# Changes to a nanobody against the molecular chaperone Hsp20

Target, Hsp20: MIRELGRSLGNTVMETVGRAASRVQERRPLPVDLLESEDAFLAVFDAPGATSSDVQVRFDDDAVEVRIDRFRDFYEGFEMLVPGRGLSLDGRVSLPEDAAVDPDEADATLRRNGTLEVRIPKDGDESEMHVEAESTDIEDIEESTETTEDTDAPEA

Starting nanobody (numbered sequentially, not by an antibody scheme): QVQLQESGGGLVAAGGSLRLSCAASGNTSHINVMGWYRQAPGKERELVASITSGGSTNYADSVKGRFTISRDNAKNTVYLAMASLKPEDTAVYYCAATKFLPLSDGPLPEGTYEYWGQGTQVTVSS

Backbone model:
């Protein structure tokens, strides 16, 4: 009938607008704030509608990158008219050029309010004093008293 | 840029074994996940196995118990030990790697892998 034809055309228009909106969202980088404290940087990304299994994080080129691959839930008894939410989202923020960081000790927390907090520790004085000592697994041995594996380690 | 170089493919009789290697070169810092994909003629590419820098592994069901993935982080090299090979294992095997790490366990989506090798042919004769 005429009503069915009009409804079909309206659904097609809404679906087309929805897909256009989702592509716009997917092309725009996730908003991010970058904060700094004495011992760390904190990157706070918008991560709307994501669970931990949707999120991937990397560090490269002194930048934090986030990818979100989220899914639409199934809502029983409902039909999709406007598929307007982007599903593949990403964001990036560069750390300051001179930042001395330890990305291997970074952590990420996905908050219930839909923000992803990525904390990147700075190399600390203790840490920096002694990572080449650390690289030999003897980090605290800057003191000469420790004397090498001079094993006369008495305990044995 | 990261370049991946596979080796170890070839022709083998059913029931035989092969060991694939893939070495990463270039900007290899923080390669968090490495793995192997395969593509048989007329089929879609599929994950075979993956391994994180921390040692967590994922395997396709079709290869569990027969294939073993391992990794040398110092050399940025991943290995696939393939045993009890079957004709259906015949495919081009691709090495793949990414600097992304998921926040939870499980295999990464294929699109997350940033770097791909050119592939090495494995042919299992019946």
């Amino acid at each position: 009938m005429i009503r069915e034809l009009g409804r079909s055309l309206g659904n097609t228009v809404m679906e087309t607008v929805g897909r256009a909106a989702s592509r716009v969202q997917e092309r725009r980088p996730l908003p991010v704030d970058l904060l700094e404290s004495e011992d760390a940087f904190l990157a706070v990304f918008d991560a709307p509608g994501a669970t931990s299994s949707d999120v991937q994080v990397r560090f490269d080129d002194d930048a934090v990158e986030v990818r979100i691959d989220r899914f639409r839930d199934f809502y029983e008894g409902f039909e999709m008219l406007v598929p307007g939410r982007g599903l593949s989202l990403d964001g990036r923020v560069s750390l300051p050029e001179d930042a001395a960081v330890d990305p291997d000790e970074a952590d990420a927390t996905l908050r219930r309010n839909g923000t992803l907090e990525v904390r990147i520790p700075k190399d600390g004085d203790e840490s920096e004093m002694h990572v080449e000592a650390e690289s030999t697994d003897i980090e605290d041995i800057e003191e000469s008293t420790e004397t090498t594996e001079d094993t006369d380690a008495p305990e044995a | 840029q990261v370049q991946l170089q596979e080796s170890g493919g070839g022709l083998v009789a059913a029931g035989g074994s092969l060991r694939l290697s893939c070495a990463a070169s270039g900007n290899t810092s923080h390669i968090n996940v490495m793995g192997w994909y395969r593509q048989a003629p007329g089929k879609e590419r599929e994950l075979v196995a993956s391994i994180t820098s921390g040692g967590s592994t994922n395997y396709a069901d079709s290869v569990k118990g027969r294939f073993t993935i391992s990794r040398d982080n110092a050399k940025n090299t991943v290995y696939l030990a393939m045993a009890s090979l079957k004709p259906e294992d015949t495919a081009v095997y691709y090495c793949a790697a990414t600097k992304f790490l998921p926040l939870s366990d499980g295999p990464l989506p294929e699109g997350t892998y940033e770097y791909w090798g050119q592939g090495t042919q494995v042919t299992v004769s019946s």

All structures and outcomes here come from computed predictions, and none is measured.

## S53Y + F100W

Binder S53, in CDR2, has no stable contact, while F100, in CDR3, lies across target strand residues Q56, V57, R58, E65 and R67. It seems that S53Y + F100W, placed in the starting design, favors predicted binding, and this variant becomes the running best.

W100 adds target V66, Y53 meets target D104, and binder H30 gains target F59. The larger aromatics probably cover more surface, though their contributions cannot be separated.

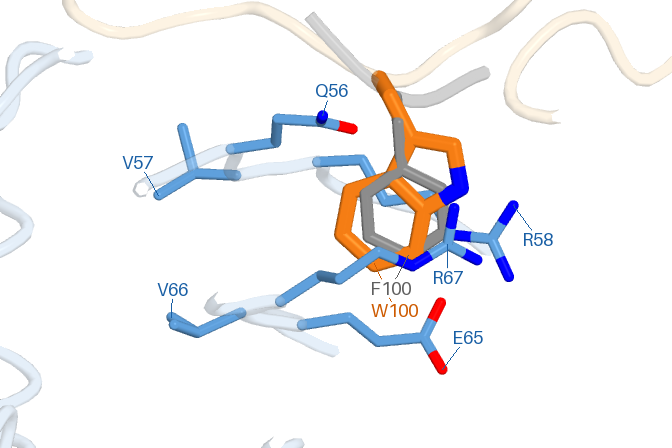
F100W beside target Q56, V57, R58, E65, V66 and R67, with the old side chain gray, the new orange and the target blue. Dashes in these pictures mark polar contacts in a single prediction; a bond that most other predictions lack is treated as absent in the text.

## P102L

CDR3 residue P102 only grazes target V55 and Q56. P102L makes predicted binding stronger and is kept.

L102 rests against target helix residue S53, and binder S104 gains a backbone hydrogen bond with target S52. Removing proline may let the loop settle closer.

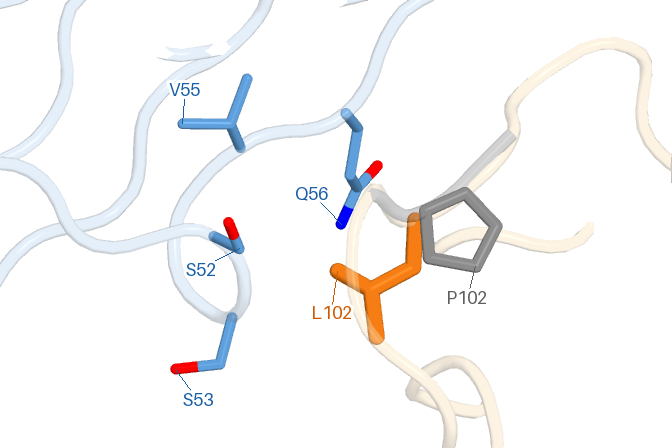
P102L with target S52, S53, V55 and Q56.

## L102F + L103R

Binder L102 touches target S53, while L103 nestles among target S52, V55, V57 and A108 and pairs its backbone with V55. Judged against the running best, this variant's modelled hold is far looser, and both changes are dropped.

The binder cannot be placed reliably. A charge among nonpolar side chains is a plausible cause, but F102 may contribute.

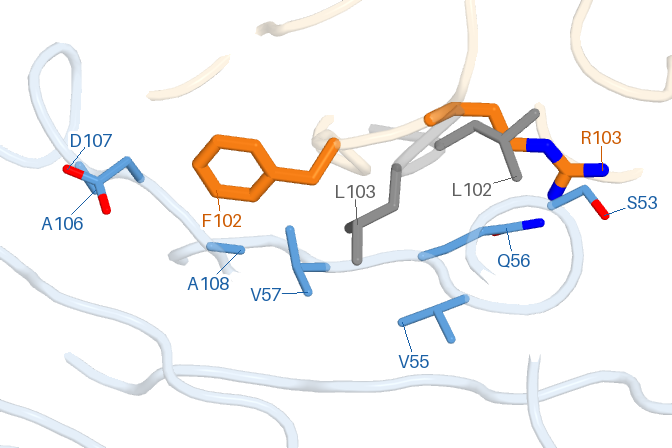
L102F + L103R laid onto the earlier design's pose, near target S53, V55, V57 and A108.

## H30G

H30, in CDR1, contacts target F59 and P103 and hydrogen-bonds to target D104. What H30G does to predicted binding is improve it, so it carries forward.

G30 bonds to D104 through its backbone, and binder Y53 gains a hydrogen bond to target E105. Glycine may fit this target loop more easily, outweighing the lost side-chain contacts.

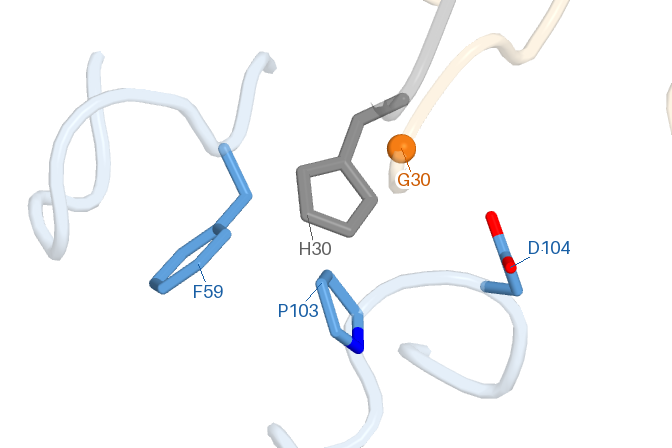
H30G with target F59, P103 and D104.

## K99R + L101F

In CDR3, K99 touches target R58 and forms a salt bridge with target D60, while L101 pairs its backbone with target V57. Together the changes appear favorable to predicted binding, and both are kept.

F101 retains the backbone bond and adds packing against target V57 and A108. R99 loses the salt bridge and sits near the like-charged R58, and binder Y53 loses its bond to target E105. The new nonpolar contact plausibly outweighs these costs.

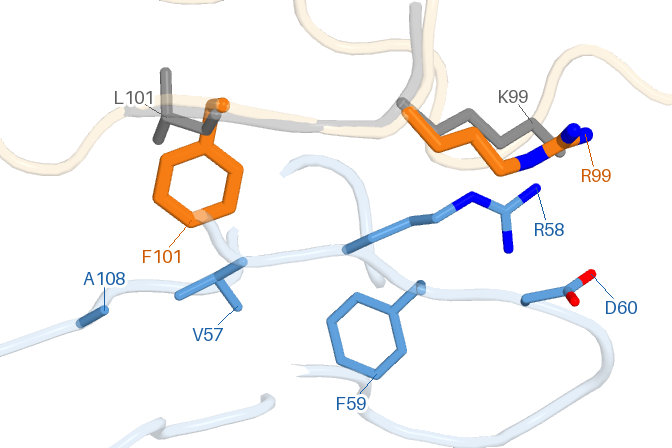
K99R + L101F with target V57, R58, F59, D60 and A108.

## W100Q

Binder W100 spans target Q56 to R58 and E65 to R67. W100Q makes predicted binding much weaker, so tryptophan stays.

No dependable bound arrangement emerges. This single change suggests that the strands need a broad aromatic face, which a flexible, polar glutamine cannot supply.

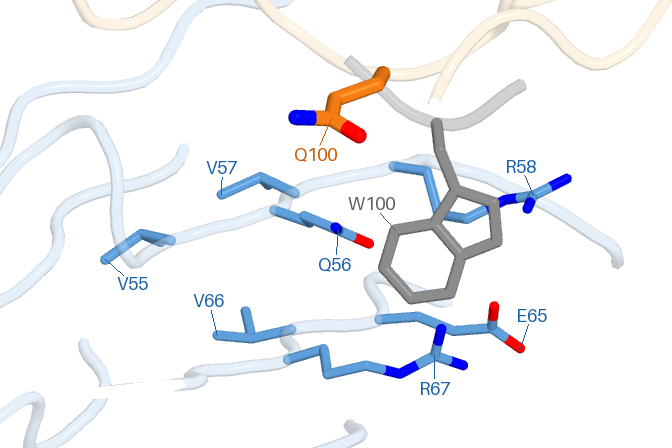
W100Q with target V55 to R58 and E65 to R67.

## Y53F + L103N

Binder Y53 leans on target D104, and L103 fills the patch around target V55, V57 and A108. Against the running best, the modelled hold is far looser, and the variant is discarded.

Its placement is too uncertain to read contacts. Asparagine probably suits the nonpolar patch poorly, although losing the tyrosine hydroxyl may also matter.

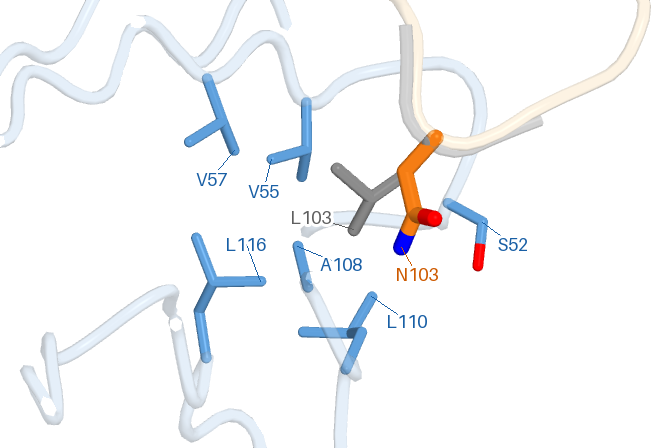
L103N with target S52, V55, V57, A108, L110 and L116.

## S29K

S29, in CDR1, brushes target P103 and D104. S29K does essentially nothing to predicted binding and is not adopted.

K29 contacts P103 and forms a salt bridge with target D123 as the binder shifts. The cost of desolvating and ordering lysine may cancel the gain.

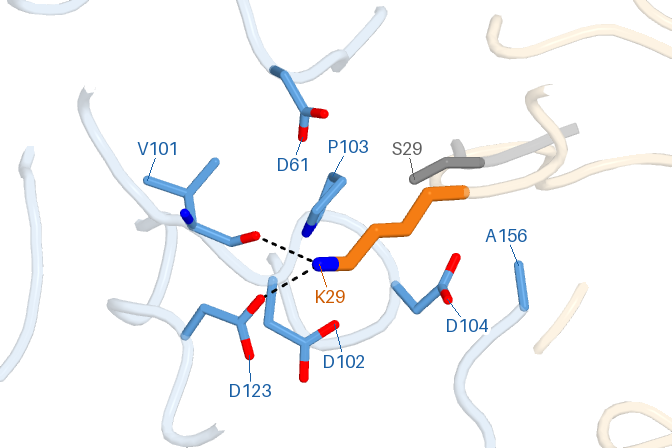
S29K with target residues including P103, D104 and D123.

## L108E

CDR3 residue L108 lies against target Q56. Placed in the running best, L108E seems unfavorable to predicted binding, and leucine stays.

Binder E108 and T112 both hydrogen-bond to Q56, and R99 gains a salt bridge with target D60 while easing away from the charge of target R58. These apparent gains do not explain the result; lost nonpolar packing might.

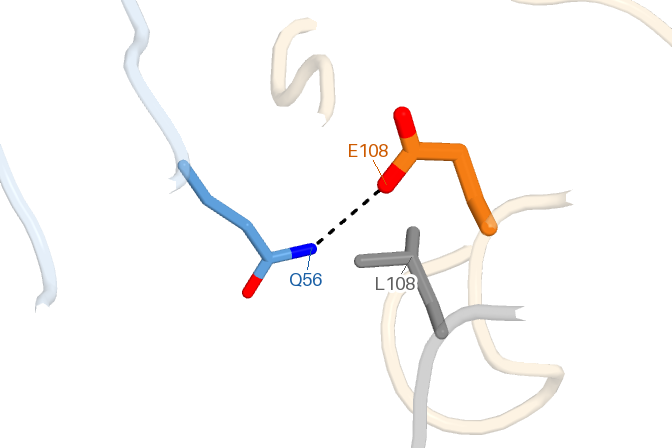
L108E with target Q56.

## Y53I + L103T

Binder Y53 touches target D104, and L103 contacts target S52, V55, V57 and A108. The pair makes computed binding much weaker and is rejected.

I53 still touches D104. T103 hydrogen-bonds to the S52 backbone and touches V55, but loses V57, A108 and the backbone pairing. Binder L102 and S104 also lose contacts with the target helix. Threonine may be too short to anchor the loop, though its effect is not isolated.

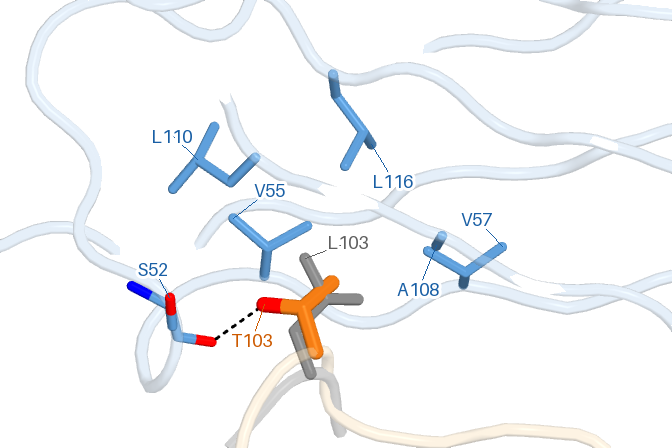
L103T with target S52, V55, V57, A108, L110 and L116.

## F101I

Binder F101 sits against target V57 and A108 and pairs its backbone with V57. Judged against the running best, the F101I variant's predicted hold is looser, so phenylalanine remains.

The backbone bond survives, but the packing disappears and the binder moves. Leucine also lacked this packing, suggesting that the ring reaches a surface both smaller side chains miss.

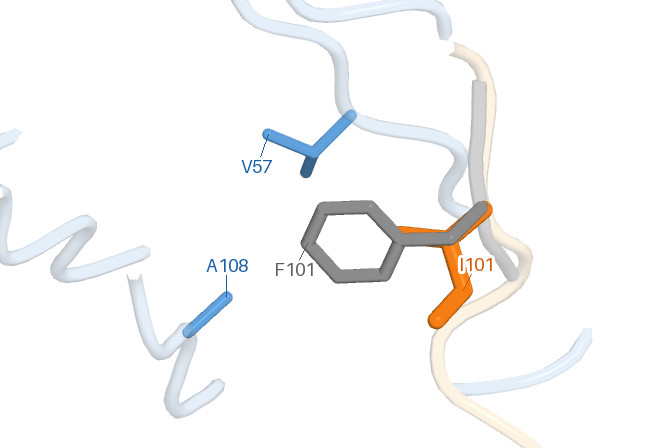
F101I with target V57 and A108.

## G54R + T112S

G54, in CDR2, has no lasting contact, and T112, in CDR3, only skims target Q56 and R67. What this variant does to predicted binding is improve it, and it becomes the running best.

R54 hydrogen-bonds to the backbone of target loop residues E105 and A106, and S112 bonds to Q56 and R67. Arginine's reach, serine's compactness or both may be responsible.

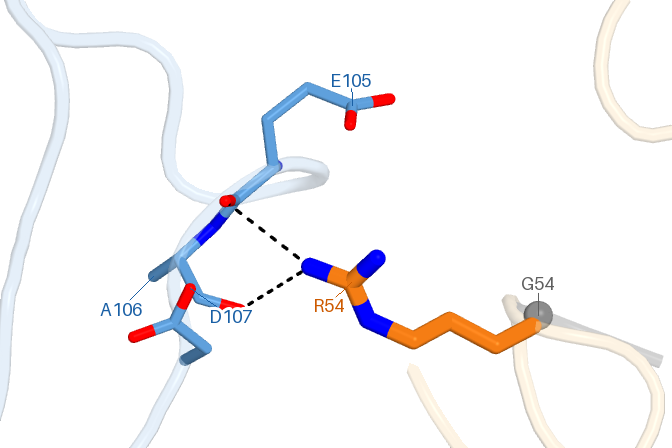
G54R with target E105, A106 and D107.

## N32Q

N32, in CDR1, makes no consistent target contact. N32Q seems inconsequential for predicted binding and is left out.

Q32 hydrogen-bonds to the backbone of target P103 and D104, and binder R54 gains a salt bridge with target E105. These bonds may merely replace ones made with water.

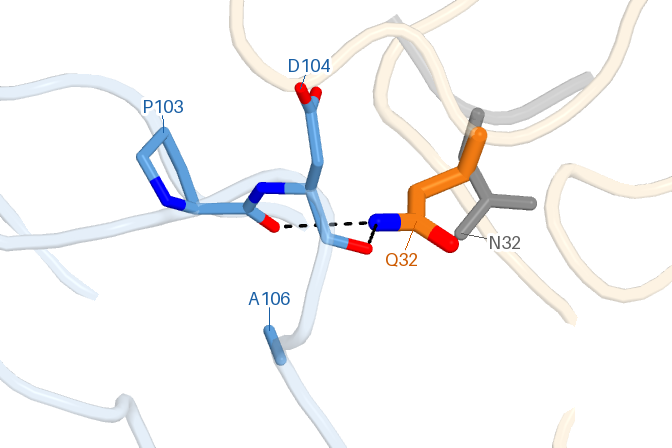
N32Q with target P103, D104 and A106.

## S104Y + S112R

Binder S104 touches target S52 and S53, with a backbone bond to S52, while S112 bonds to target Q56 and R67. The changes make predicted binding weaker, and both serines stay.

Y104 keeps only the S53 contact. R112 still bonds to Q56 but brings positive charge beside R67. Binder W100 loses target E65 and V66, and L103 loses its backbone bond to target V55. Bulk, repulsion or both may unseat CDR3.

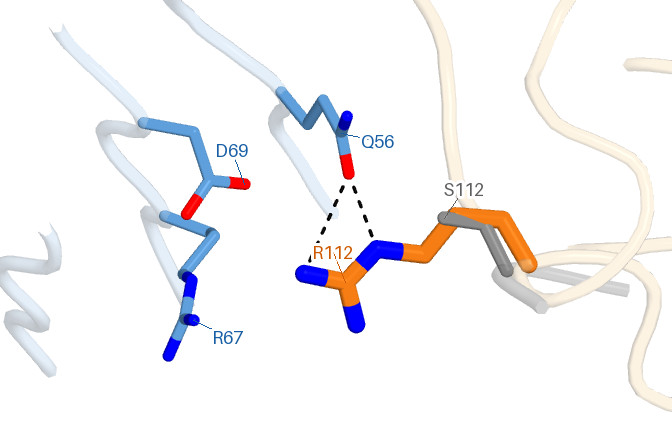
S112R with target Q56, R67 and D69.

## R99Q + E114D

Binder R99 contacts target D60 and the like-charged R58, with which CDR3 residue E114 forms a salt bridge. Relative to the running best, this variant's modelled hold is looser, and it is set aside.

Q99 touches R58 and hydrogen-bonds to the target F59 backbone, while D114 keeps the salt bridge. The contacts give no clear explanation, though losing D60 or shortening the acidic side chain could offset the relieved repulsion.

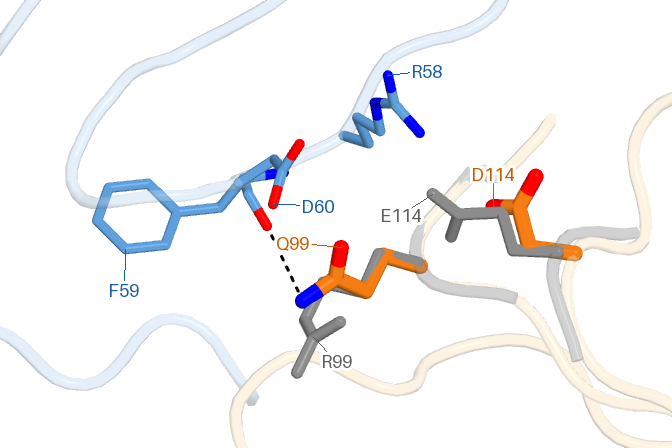
R99Q + E114D with target R58, F59 and D60.

## H30G + S53Y + G54R + K99R + F100W + L101F + P102L + T112S

The overall best is the G54R + T112S variant, which includes all previously kept changes. Its predicted binding is far better than the starting design's, and its interface is modelled with confidence.

Final nanobody: QVQLQESGGGLVAAGGSLRLSCAASGNTSGINVMGWYRQAPGKERELVASITYRGSTNYADSVKGRFTISRDNAKNTVYLAMASLKPEDTAVYYCAATRWFLLSDGPLPEGSYEYWGQGTQVTVSS

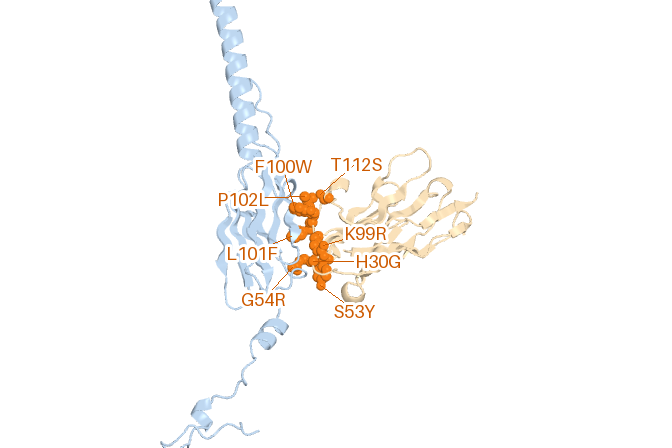
The final complex, with the target pale blue, the binder pale orange and side chains that differ from the start as orange spheres.

## What the predictions favor against Hsp20

The predictions favor a CDR3 whose backbone at 101, 103 and 104 bonds to target V57, V55 and S52, respectively. Its side chains should cover the strands, with a broad aromatic at 100, phenylalanine at 101 and leucine at 103. In the final model, F101 also reaches target F59, and L103 reaches target L110. Leucine is preferred to proline at 102, perhaps for loop shape, since its own contact does not persist in the final interface.

Around this core, the favored binder has glycine at 30, tyrosine at 53 and arginine at 54 along the target's D104 to A106 loop. Binder L108 covers target Q56, a small polar residue at 112 bonds to target Q56 and R67, and E114 pairs with target R58.

The predictions argue most strongly against glutamine at 100 and against charged or polar residues at 103, although the latter are tested only alongside other changes. They also disfavor isoleucine at 101, glutamate at 108, bulky residues at 104 and 112 together, and R99Q + E114D. Extra polar contacts from binder 29 or 32 bring no predicted gain.